# Design review: an antibody Fv against a plasmid stabilization protein

The site on this plasmid stabilization protein from Hyphomicrobiales is a largely helical surface where aromatic and aliphatic side chains lie among acids and bases. A binder has to cover the greasy parts without stranding the neighboring charges away from water or a partner. Every structure and binding effect described here is computed, not measured.

Target sequence: MTKAIVYSSRAREDVLDIWYWIAKNSGLSTADKIIEQIENRISRLADHPEMGPARPDIAETARMLVVERWLVLYATDGDAVRVVRVVDGVVDLRRVGWDV

Starting Fv: VH: EVQLVESGGGLVQPGGSLRLSCAASGFTISSYIMNWVRQAPGKGLEWVGEIRLYNDIPTTHYAESVKGRFTISRDDSKNSLYLQMNSLKTEDTAVYYCARGPRRASDSDDPDANKAPWGQGTTVTVSS VL: DIVMTQTPLSLSVTPGQPASISCKSSQSLLLLGIMQILNWVLQKPGQSPQRLIYEASIRDSGVPDRFSGSGSGTDFTLKISRVEAEDVGVYYCMQVLYDLTFGQGTKLEIK

The two are predicted to dock like this:
């Protein structure tokens, strides 16, 4: 069954920061396109919540979807896919906060 | 209580320099996006620049009108934001405000994180 | 830069009557289909600016419920259901998606 996509507060701020960085370095149009690509890939998790491999090294329920150079950290909990973080692939994942 | 207090404004000749300060209290300045905004006499608000964190690295950005002449910095030990203004022009005459933007630290140390305080402003007059 | 355009630039309102201010952005302020990166700011005479509304429609603490914000994408509206004397000042819309930019301001006066 199709699950709802829910973004944590931190994931929303992550996406804002990514958009801003791309806009500064590559322009507003490129920023919009990249965020649209990320959003489109995340939207597929509604029907395919286990598409990203499990990452128990990050957190017990964590999964990770790779979109270009960006990493989408998420979990599922029955009714929803919860996007916890969206980070640059160069980030040290051991330093990335999980929402608890 | 969350407060921002600007200082350092004054009268300066064109081509001169001036340094503005913004003292923050009630929150940790390095945890937030911080902005300088100015208002020329009888005019609207104009963004000057920002300092923020991106991937834990302090990053500054400036309006095109001030790029290369103005520098934003902060001193975390004094919980203060600065605006160094060089090569001043008459069109830089304005009241300068510091303003707190969104939180960018992940810890939970500020119960008033949703507030968006502005300082009282400090006046800069560039005139011969 | 994202250009913000306000109309009207001036309003003269009889106390107790409604007021409406329009703000248009040169590009969408919607991100992820859910976030409207737009604020409304009031500058009362002789005072520094203060935020009234964030995310297009959320009132700041202490802002009376006669103020309401609405809109999506590029078109936003601030409404005051019944204007009071304390509401005089200049209202700015402000985008916070990219290098902050402000509308020209709408001066509200009591008639």
């Amino acid at each position: 069954m199709t699950k709802a996509i829910v973004y944590s507060s931190r994931a929303r701020e992550d996406v804002l920061d990514i958009w801003y960085w791309i806009a500064k370095n590559s322009g507003l149009s490129t920023a919009d396109k990249i965020i649209e690509q990320i959003e489109n890939r995340i939207s597929r998790l509604a029907d395919h919540p286990e598409m990203g491999p499990a990452r128990p090294d990050i957190a017990e329920t964590a999964r990770m979807l790779v979109v270009e150079r960006w990493l989408v950290l998420y979990a599922t909990d029955g009714d929803a896919v919860r996007v916890v973080r969206v980070v640059d692939g160069v980030v040290d994942l051991r330093r990335v906060g999980w929402d608890v | 209580e969350v407060q921002l207090v600007e200082s350092g404004g004054g009268l300066v000749q064109p081509g001169g320099s001036l340094r503005l300060s913004c003292a923050a209290s009630g929150f940790t300045i390095s945890s937030y996006i911080m902005n300088w905004v100015r208002q020329a006499p009888g005019k609207g608000l104009e963004w000057v620049g920002e300092i923020r964190l991106y991937n834990d690295i302090p990053t500054t950005h400036y309006a095109e009108s001030v790029k290369g002449r103005f520098t934003i910095s902060r001193d975390d030990s004094k919980n203060s934001l600065y605006l160094q203004m060089n090569s001043l022009k008459t069109e830089d005459t304005a009241v300068y405000y510091c303003a707190r933007g969104p939180r960018r630290a992940s810890d939970s140390d500020d119960p008033d994180a949703n507030k968006a305080p502005w300082g009282q402003g400090t006046t800069v007059t560039v005139s011969s | 830069d994202i250009v913000m355009t306000q109309t009207p630039l001036s309003l003269s309102v009889t106390p107790g009557q409604p007021a409406s201010i329009s703000c248009k952005s040169s590009q969408s302020l919607l991100l992820l289909g859910i976030m409207q990166i737009l604020n409304w700011v009031l500058q009362k005479p002789g005072q520094s600016p203060q935020r009234l509304i964030y995310e297009a429609s959320i009132r700041d603490s202490g802002v009376p419920d006669r103020f309401s914000g609405s809109g999506s994408g590029t078109d936003f509206t601030l409404k005051i259901s019944r204007v009071e004397a304390e509401d005089v000042g200049v209202y700015y819309c402000m985008q916070v998606l990219y290098d902050l930019t402000f509308g020209q301001g709408t001066k509200l006066e009591i008639k």

Binder residues are marked HC (heavy chain) or LC (light chain) and numbered sequentially along each chain, not by an antibody scheme. Each round tests one substitution against the incumbent, the best design so far.

## 1. HC Tyr54 to Lys

Taken on its own, HC Tyr54 to Lys appears to strongly disfavor predicted binding. The CDR-H2 tyrosine rests against target Asp17 and Trp21, while the lysine variant cannot be placed reliably. A charged tip may be a poor replacement for a ring beside tryptophan.

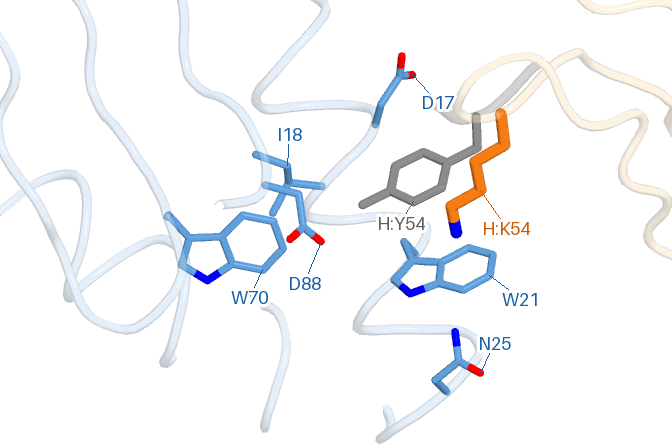
HC Tyr54 (gray) to Lys (orange), laid onto the earlier pose, with target residues including Asp17 and Trp21 in blue. Here and below, any dashes link polar atoms that lie close in one sampled model; some don't hold up in repeat predictions, and the text doesn't count them.

## 2. LC Gln36 to Asn

If LC Gln36 were changed to Asn, binding would probably improve, according to the prediction. Neither residue keeps a steady hold on the target from this CDR-L1 position, so the contacts do not explain the gain. The variant becomes the incumbent.

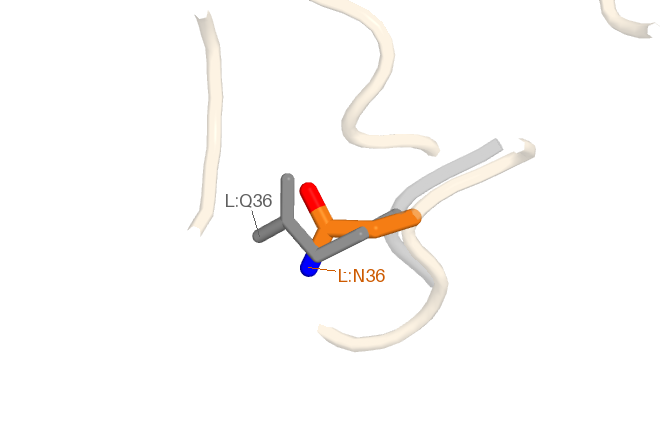
LC Gln36 to Asn, with no target residue close enough to draw.

## 3. HC Leu53 to Lys

The way I see it, HC Leu53 to Lys is a non-event for predicted binding. Neither side chain engages the target from this spot in CDR-H2. Polar contacts appear elsewhere, including a salt bridge from HC Arg103 to target Glu13, but bring no net benefit. Leucine stays.

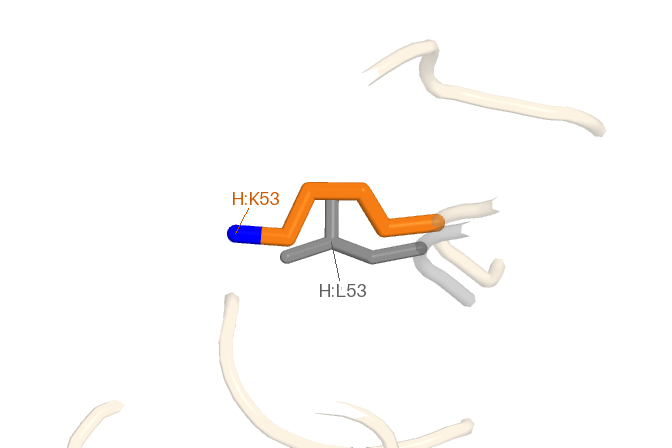
HC Leu53 to Lys, with no target residue within drawing range.

## 4. HC Tyr54 to Met

It seems that the HC Tyr54 to Met variant binds more strongly than the incumbent in the model, and it is carried forward. Tyrosine lies against target Asp17 and Trp21, whereas methionine meets Tyr20 and Trp21. A flexible, nonpolar chain plausibly fits this aromatic pair better, even though the salt bridge from HC Asp56 to target Arg95 drops out.

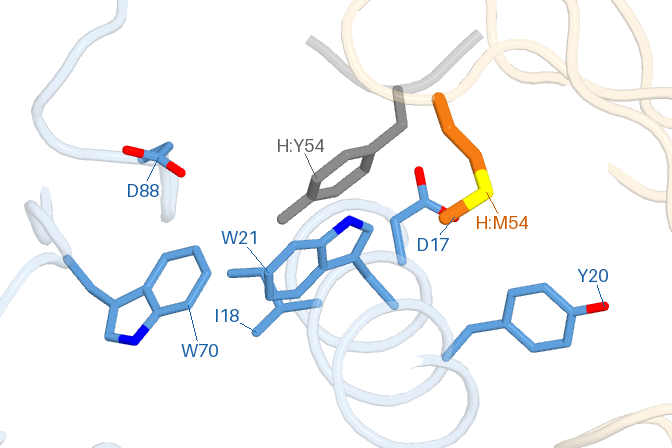
HC Tyr54 to Met beside target Asp17, Tyr20 and Trp21.

## 5. HC Arg52 to Thr

HC Arg52 to Thr may render the binder far less potent than the incumbent, the prediction suggests. Threonine still touches target Tyr20 from CDR-H2, but the salt bridge to target Asp17 is gone. HC His61 and LC Tyr98 also lose Tyr20, and new contacts nearby do not compensate. Arginine probably both pairs the acid and steadies the arrangement around that tyrosine.

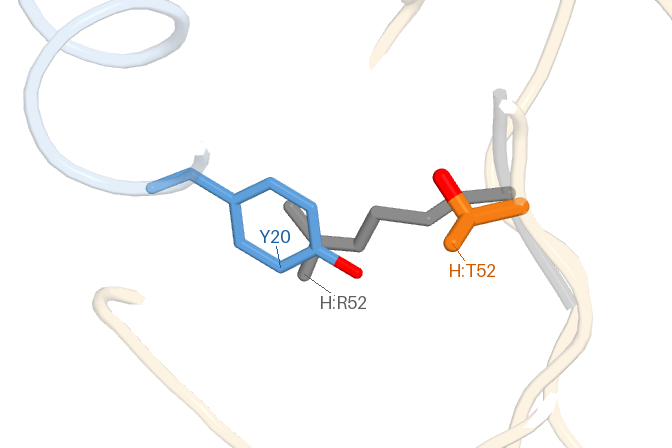
HC Arg52 to Thr beside target Tyr20, with the old binder laid onto the new pose.

## 6. LC Asp99 to Pro

Carrying LC Asp99 to Pro, the modelled complex appears much less stable than the incumbent. The CDR-L3 aspartate hydrogen-bonds to target Tyr20 and pairs with target Lys24. Proline merely leans on Tyr20. Losing both polar links is the likely cost, perhaps compounded by a constrained backbone.

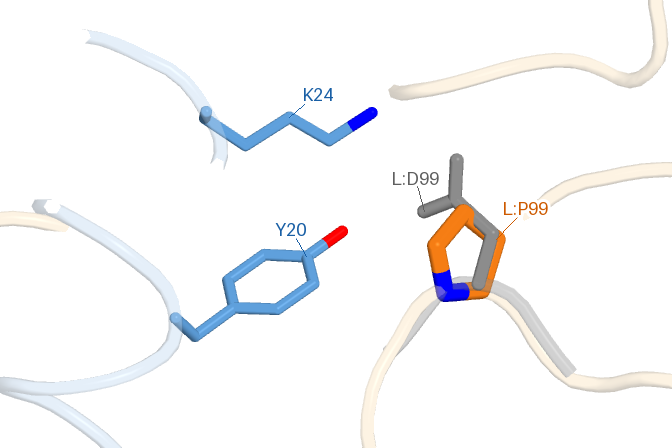
LC Asp99 to Pro with target Tyr20 and Lys24.

## 7. LC Tyr98 to Asp

By itself, LC Tyr98 to Asp appears to weigh heavily against computed binding. This CDR-L3 ring spans target Trp19, Tyr20, Ala23, Lys24 and Leu28. Aspartate retains Trp19 and forms a salt bridge to Lys24, while LC Leu31 loses some of its packing. One ion pair seems a poor trade for such broad coverage.

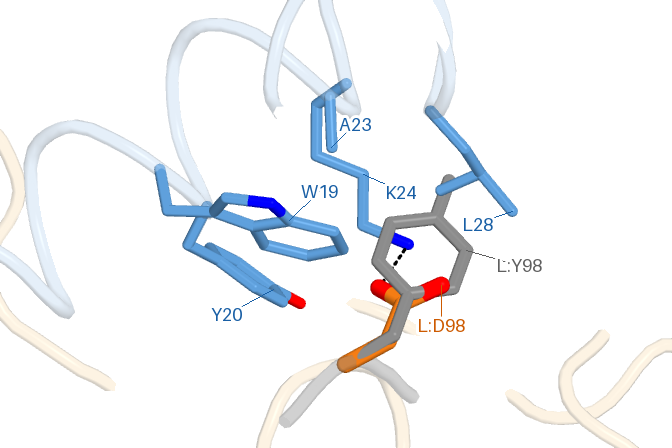
LC Tyr98 to Asp among target Trp19, Tyr20, Ala23, Lys24 and Leu28.

## 8. LC Tyr98 to Phe

If LC Tyr98 became Phe, binding would be expected to suffer badly. Phenylalanine touches the same target residues as tyrosine, so the contacts leave this loss unexplained. The hydroxyl is the only chemical difference, which suggests that a ring alone is insufficient here.

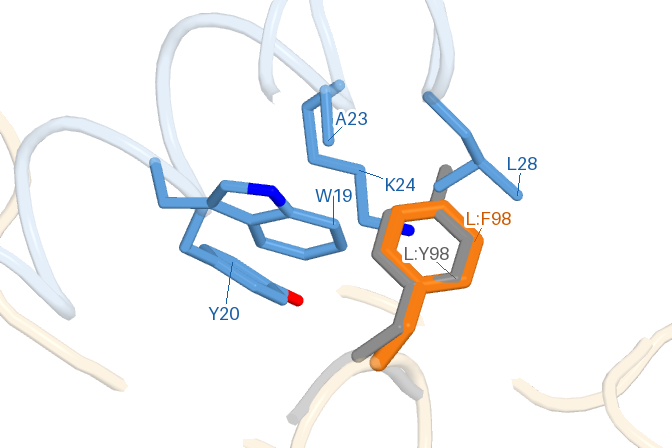
LC Tyr98 to Phe among target Trp19, Tyr20, Ala23, Lys24 and Leu28.

## 9. HC Arg103 to Lys

As I read the prediction, HC Arg103 to Lys makes no real difference to binding. Both CDR-H3 side chains only graze target Glu13. With the charge preserved and so little contact, there is presumably little to disturb. The incumbent keeps arginine.

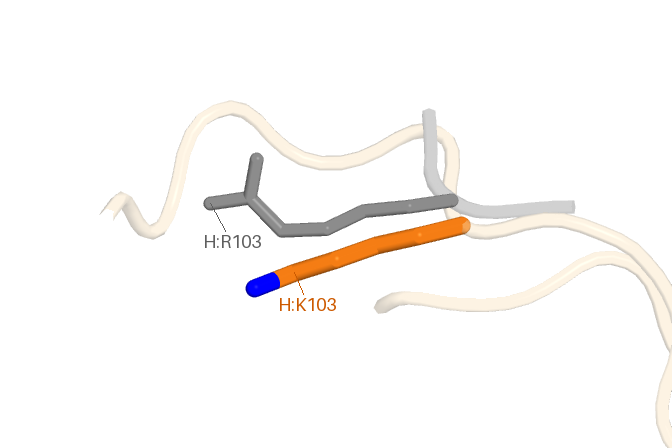
HC Arg103 to Lys, with no target residue near enough to show.

## 10. LC Asp99 to Trp

The LC Asp99 to Trp variant seems to bind less strongly than the incumbent in the model. Tryptophan lies against target Tyr20 but gives up the hydrogen bond to it and the salt bridge to target Lys24. HC His61 loses Tyr20 too. The penalty is milder than with proline, but both results point to a need for aspartate's polar contacts.

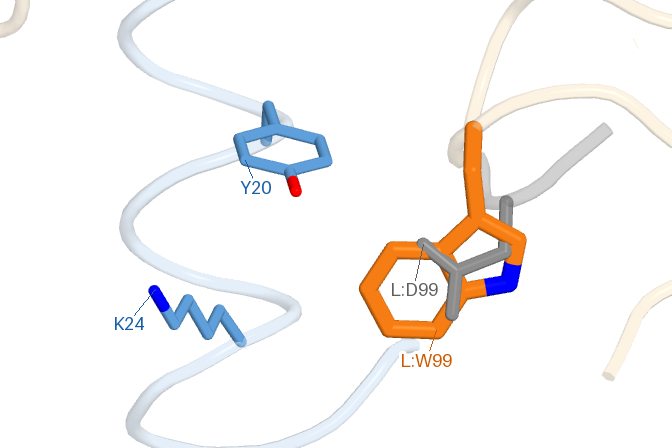
LC Asp99 to Trp with target Tyr20 and Lys24.

## 11. HC Arg104 to Val

HC Arg104 to Val may make the binder more potent, as computed, and the variant becomes the incumbent. Arginine lies along target Glu13 and Asp17 and forms a salt bridge with the latter. Valine touches only Glu13.

Its CDR-H3 neighbors now do more. HC Arg103 takes over the bridge to Asp17 and reaches target Leu16, and the HC Ala105 backbone hydrogen-bonds to target Arg12. The smaller residue may let the loop settle better, outweighing the contacts that LC Leu31 loses with target Val15 and Leu16.

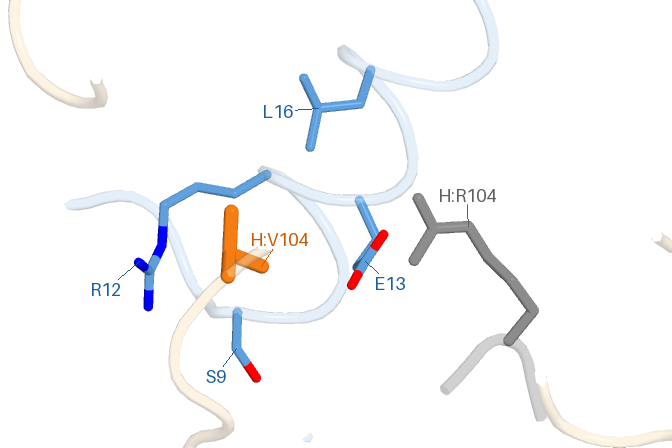
HC Arg104 to Val near target Arg12, Glu13 and Leu16, with the old binder laid onto the new pose.

## 12. LC Leu32 to Gln

With LC Leu32 to Gln, the predicted complex appears far less stable than the incumbent. The CDR-L1 leucine nestles against target Tyr7, Val15 and Glu39. The glutamine variant yields no trustworthy binding geometry, but a polar amide probably suits this mostly nonpolar patch poorly.

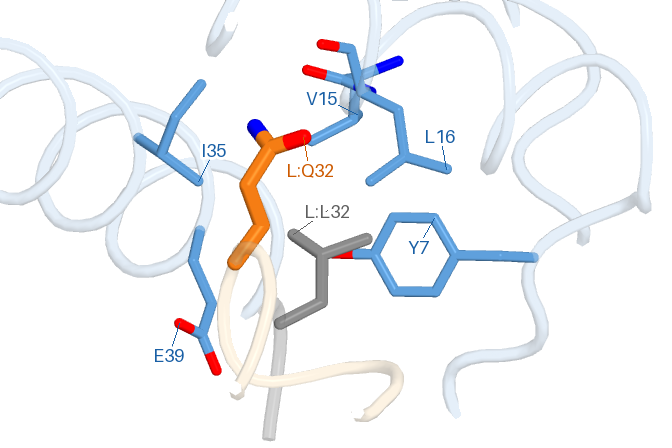
LC Leu32 to Gln, laid onto the earlier pose, near target Tyr7, Val15 and Glu39.

## 13. HC Arg103 to Asn

Taken alone, HC Arg103 to Asn appears to sharply reduce predicted binding. Arginine now bridges target Glu13 and Asp17 and rests on Leu16, whereas asparagine makes no lasting contact. Hydrogen bonds from HC Ala105 and HC Asp107 also disappear. Peripheral in round 9, this position seems to have become an anchor once the neighboring arginine was replaced.

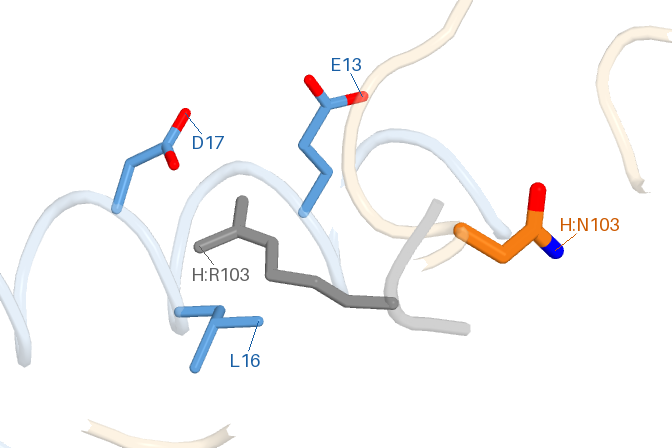
HC Arg103 to Asn with target Glu13, Leu16 and Asp17.

## 14. LC Leu31 to Arg

Were LC Leu31 changed to Arg, modelled binding would probably be severely compromised. Arginine keeps this CDR-L1 contact with target Trp19, adds Leu16 and pairs with Asp32, but the pose shifts. HC Arg103 loses target Leu16 and Asp17 and approaches the like charge of target Arg10. The local gains seem to come at the expense of CDR-H3.

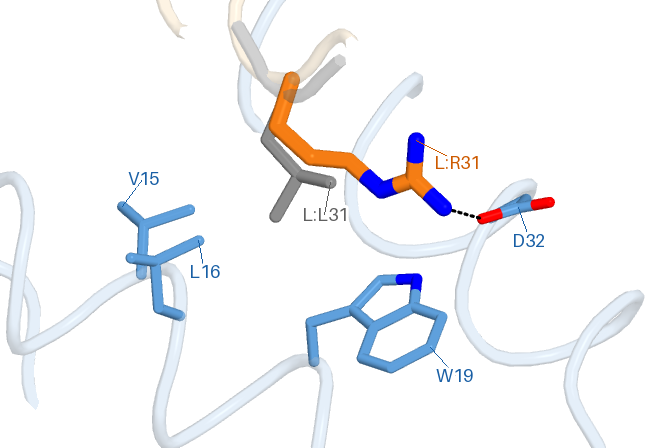
LC Leu31 to Arg with target Val15, Leu16, Trp19 and Asp32.

## 15. HC Ser106 to Asp

To my eye, HC Ser106 to Asp is a large loss for predicted binding. Serine just brushes target Ser9, while aspartate pairs with target Arg85 and hydrogen-bonds to the backbone of target Gly97. HC Arg103 again leaves Leu16 and Asp17 for the vicinity of Arg10, and HC Met54 loses target Tyr20. The new acid may draw CDR-H3 away from more valuable partners.

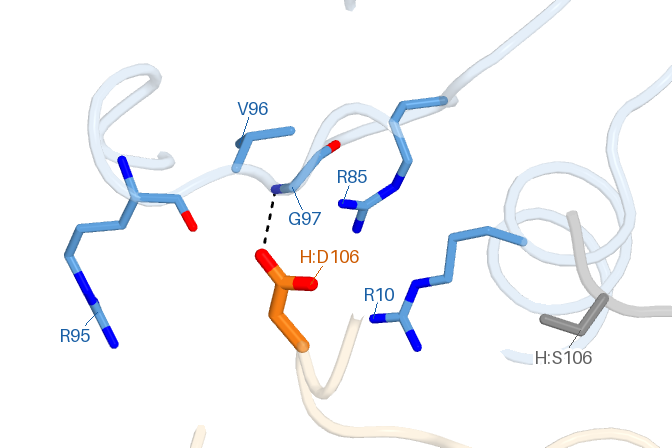
HC Ser106 to Asp near target Arg10, Arg85 and Gly97, with the old binder laid onto the new pose.

## 16. LC Gln27 to Glu

It seems that the LC Gln27 to Glu variant binds about as strongly as the incumbent in the prediction. Both CDR-L1 residues touch target Leu28, but a hydrogen bond to target Asp32 gives way to two adjacent acids. Water may screen the repulsion. Glutamine is retained.

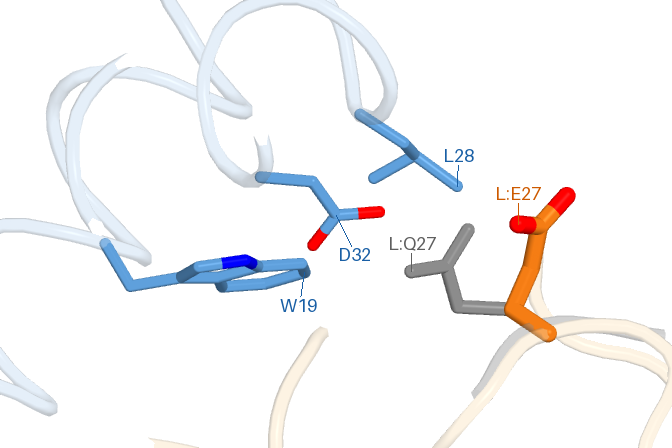
LC Gln27 to Glu with target Trp19, Leu28 and Asp32.

## The resulting design

The best design carries LC Gln36 to Asn, HC Tyr54 to Met and HC Arg104 to Val. It is predicted to bind far better than the starting Fv, with a confidently modelled interface.

Final Fv: VH: EVQLVESGGGLVQPGGSLRLSCAASGFTISSYIMNWVRQAPGKGLEWVGEIRLMNDIPTTHYAESVKGRFTISRDDSKNSLYLQMNSLKTEDTAVYYCARGPRVASDSDDPDANKAPWGQGTTVTVSS VL: DIVMTQTPLSLSVTPGQPASISCKSSQSLLLLGIMNILNWVLQKPGQSPQRLIYEASIRDSGVPDRFSGSGSGTDFTLKISRVEAEDVGVYYCMQVLYDLTFGQGTKLEIK

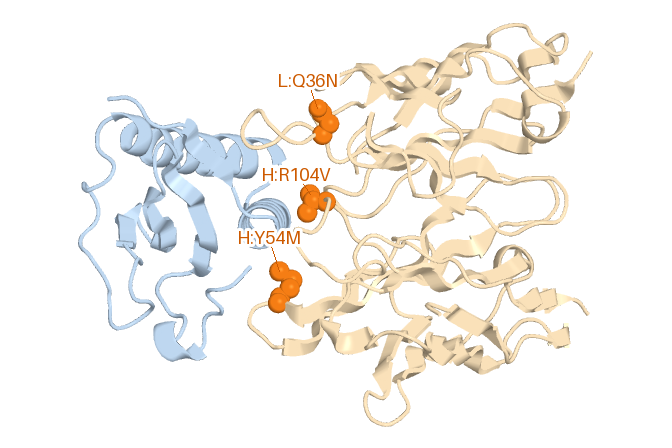
The final complex, with the target pale blue, the binder pale orange and the substituted side chains as orange spheres.

## What this target wants

Around target Trp19, Tyr20 and Trp21, the predictions favor close packing from tyrosine at LC 98 and methionine at HC 54. They also favor aspartate at LC 99 to engage target Tyr20 and Lys24, and leucines at LC 31 and LC 32 for the nonpolar surface of target Trp19, Val15 and Tyr7.

For target Glu13 and Asp17, they favor long, positive side chains: arginine at HC 52 and HC 103, with a compact valine at HC 104. HC Asp107 pairs with target Arg12 and Arg82 in the final model, though no substitution tests it. Asparagine is preferred to glutamine at LC 36 for reasons the contacts do not reveal.

The predictions argue against polar or charged replacements at the packing positions, against shortening either anchoring arginine to a neutral residue, and against assuming that phenylalanine can replace LC Tyr98. A new salt bridge is best judged by what it displaces: those introduced at LC 98, LC 31 and HC 106 each come with lost contacts elsewhere and much weaker predicted binding.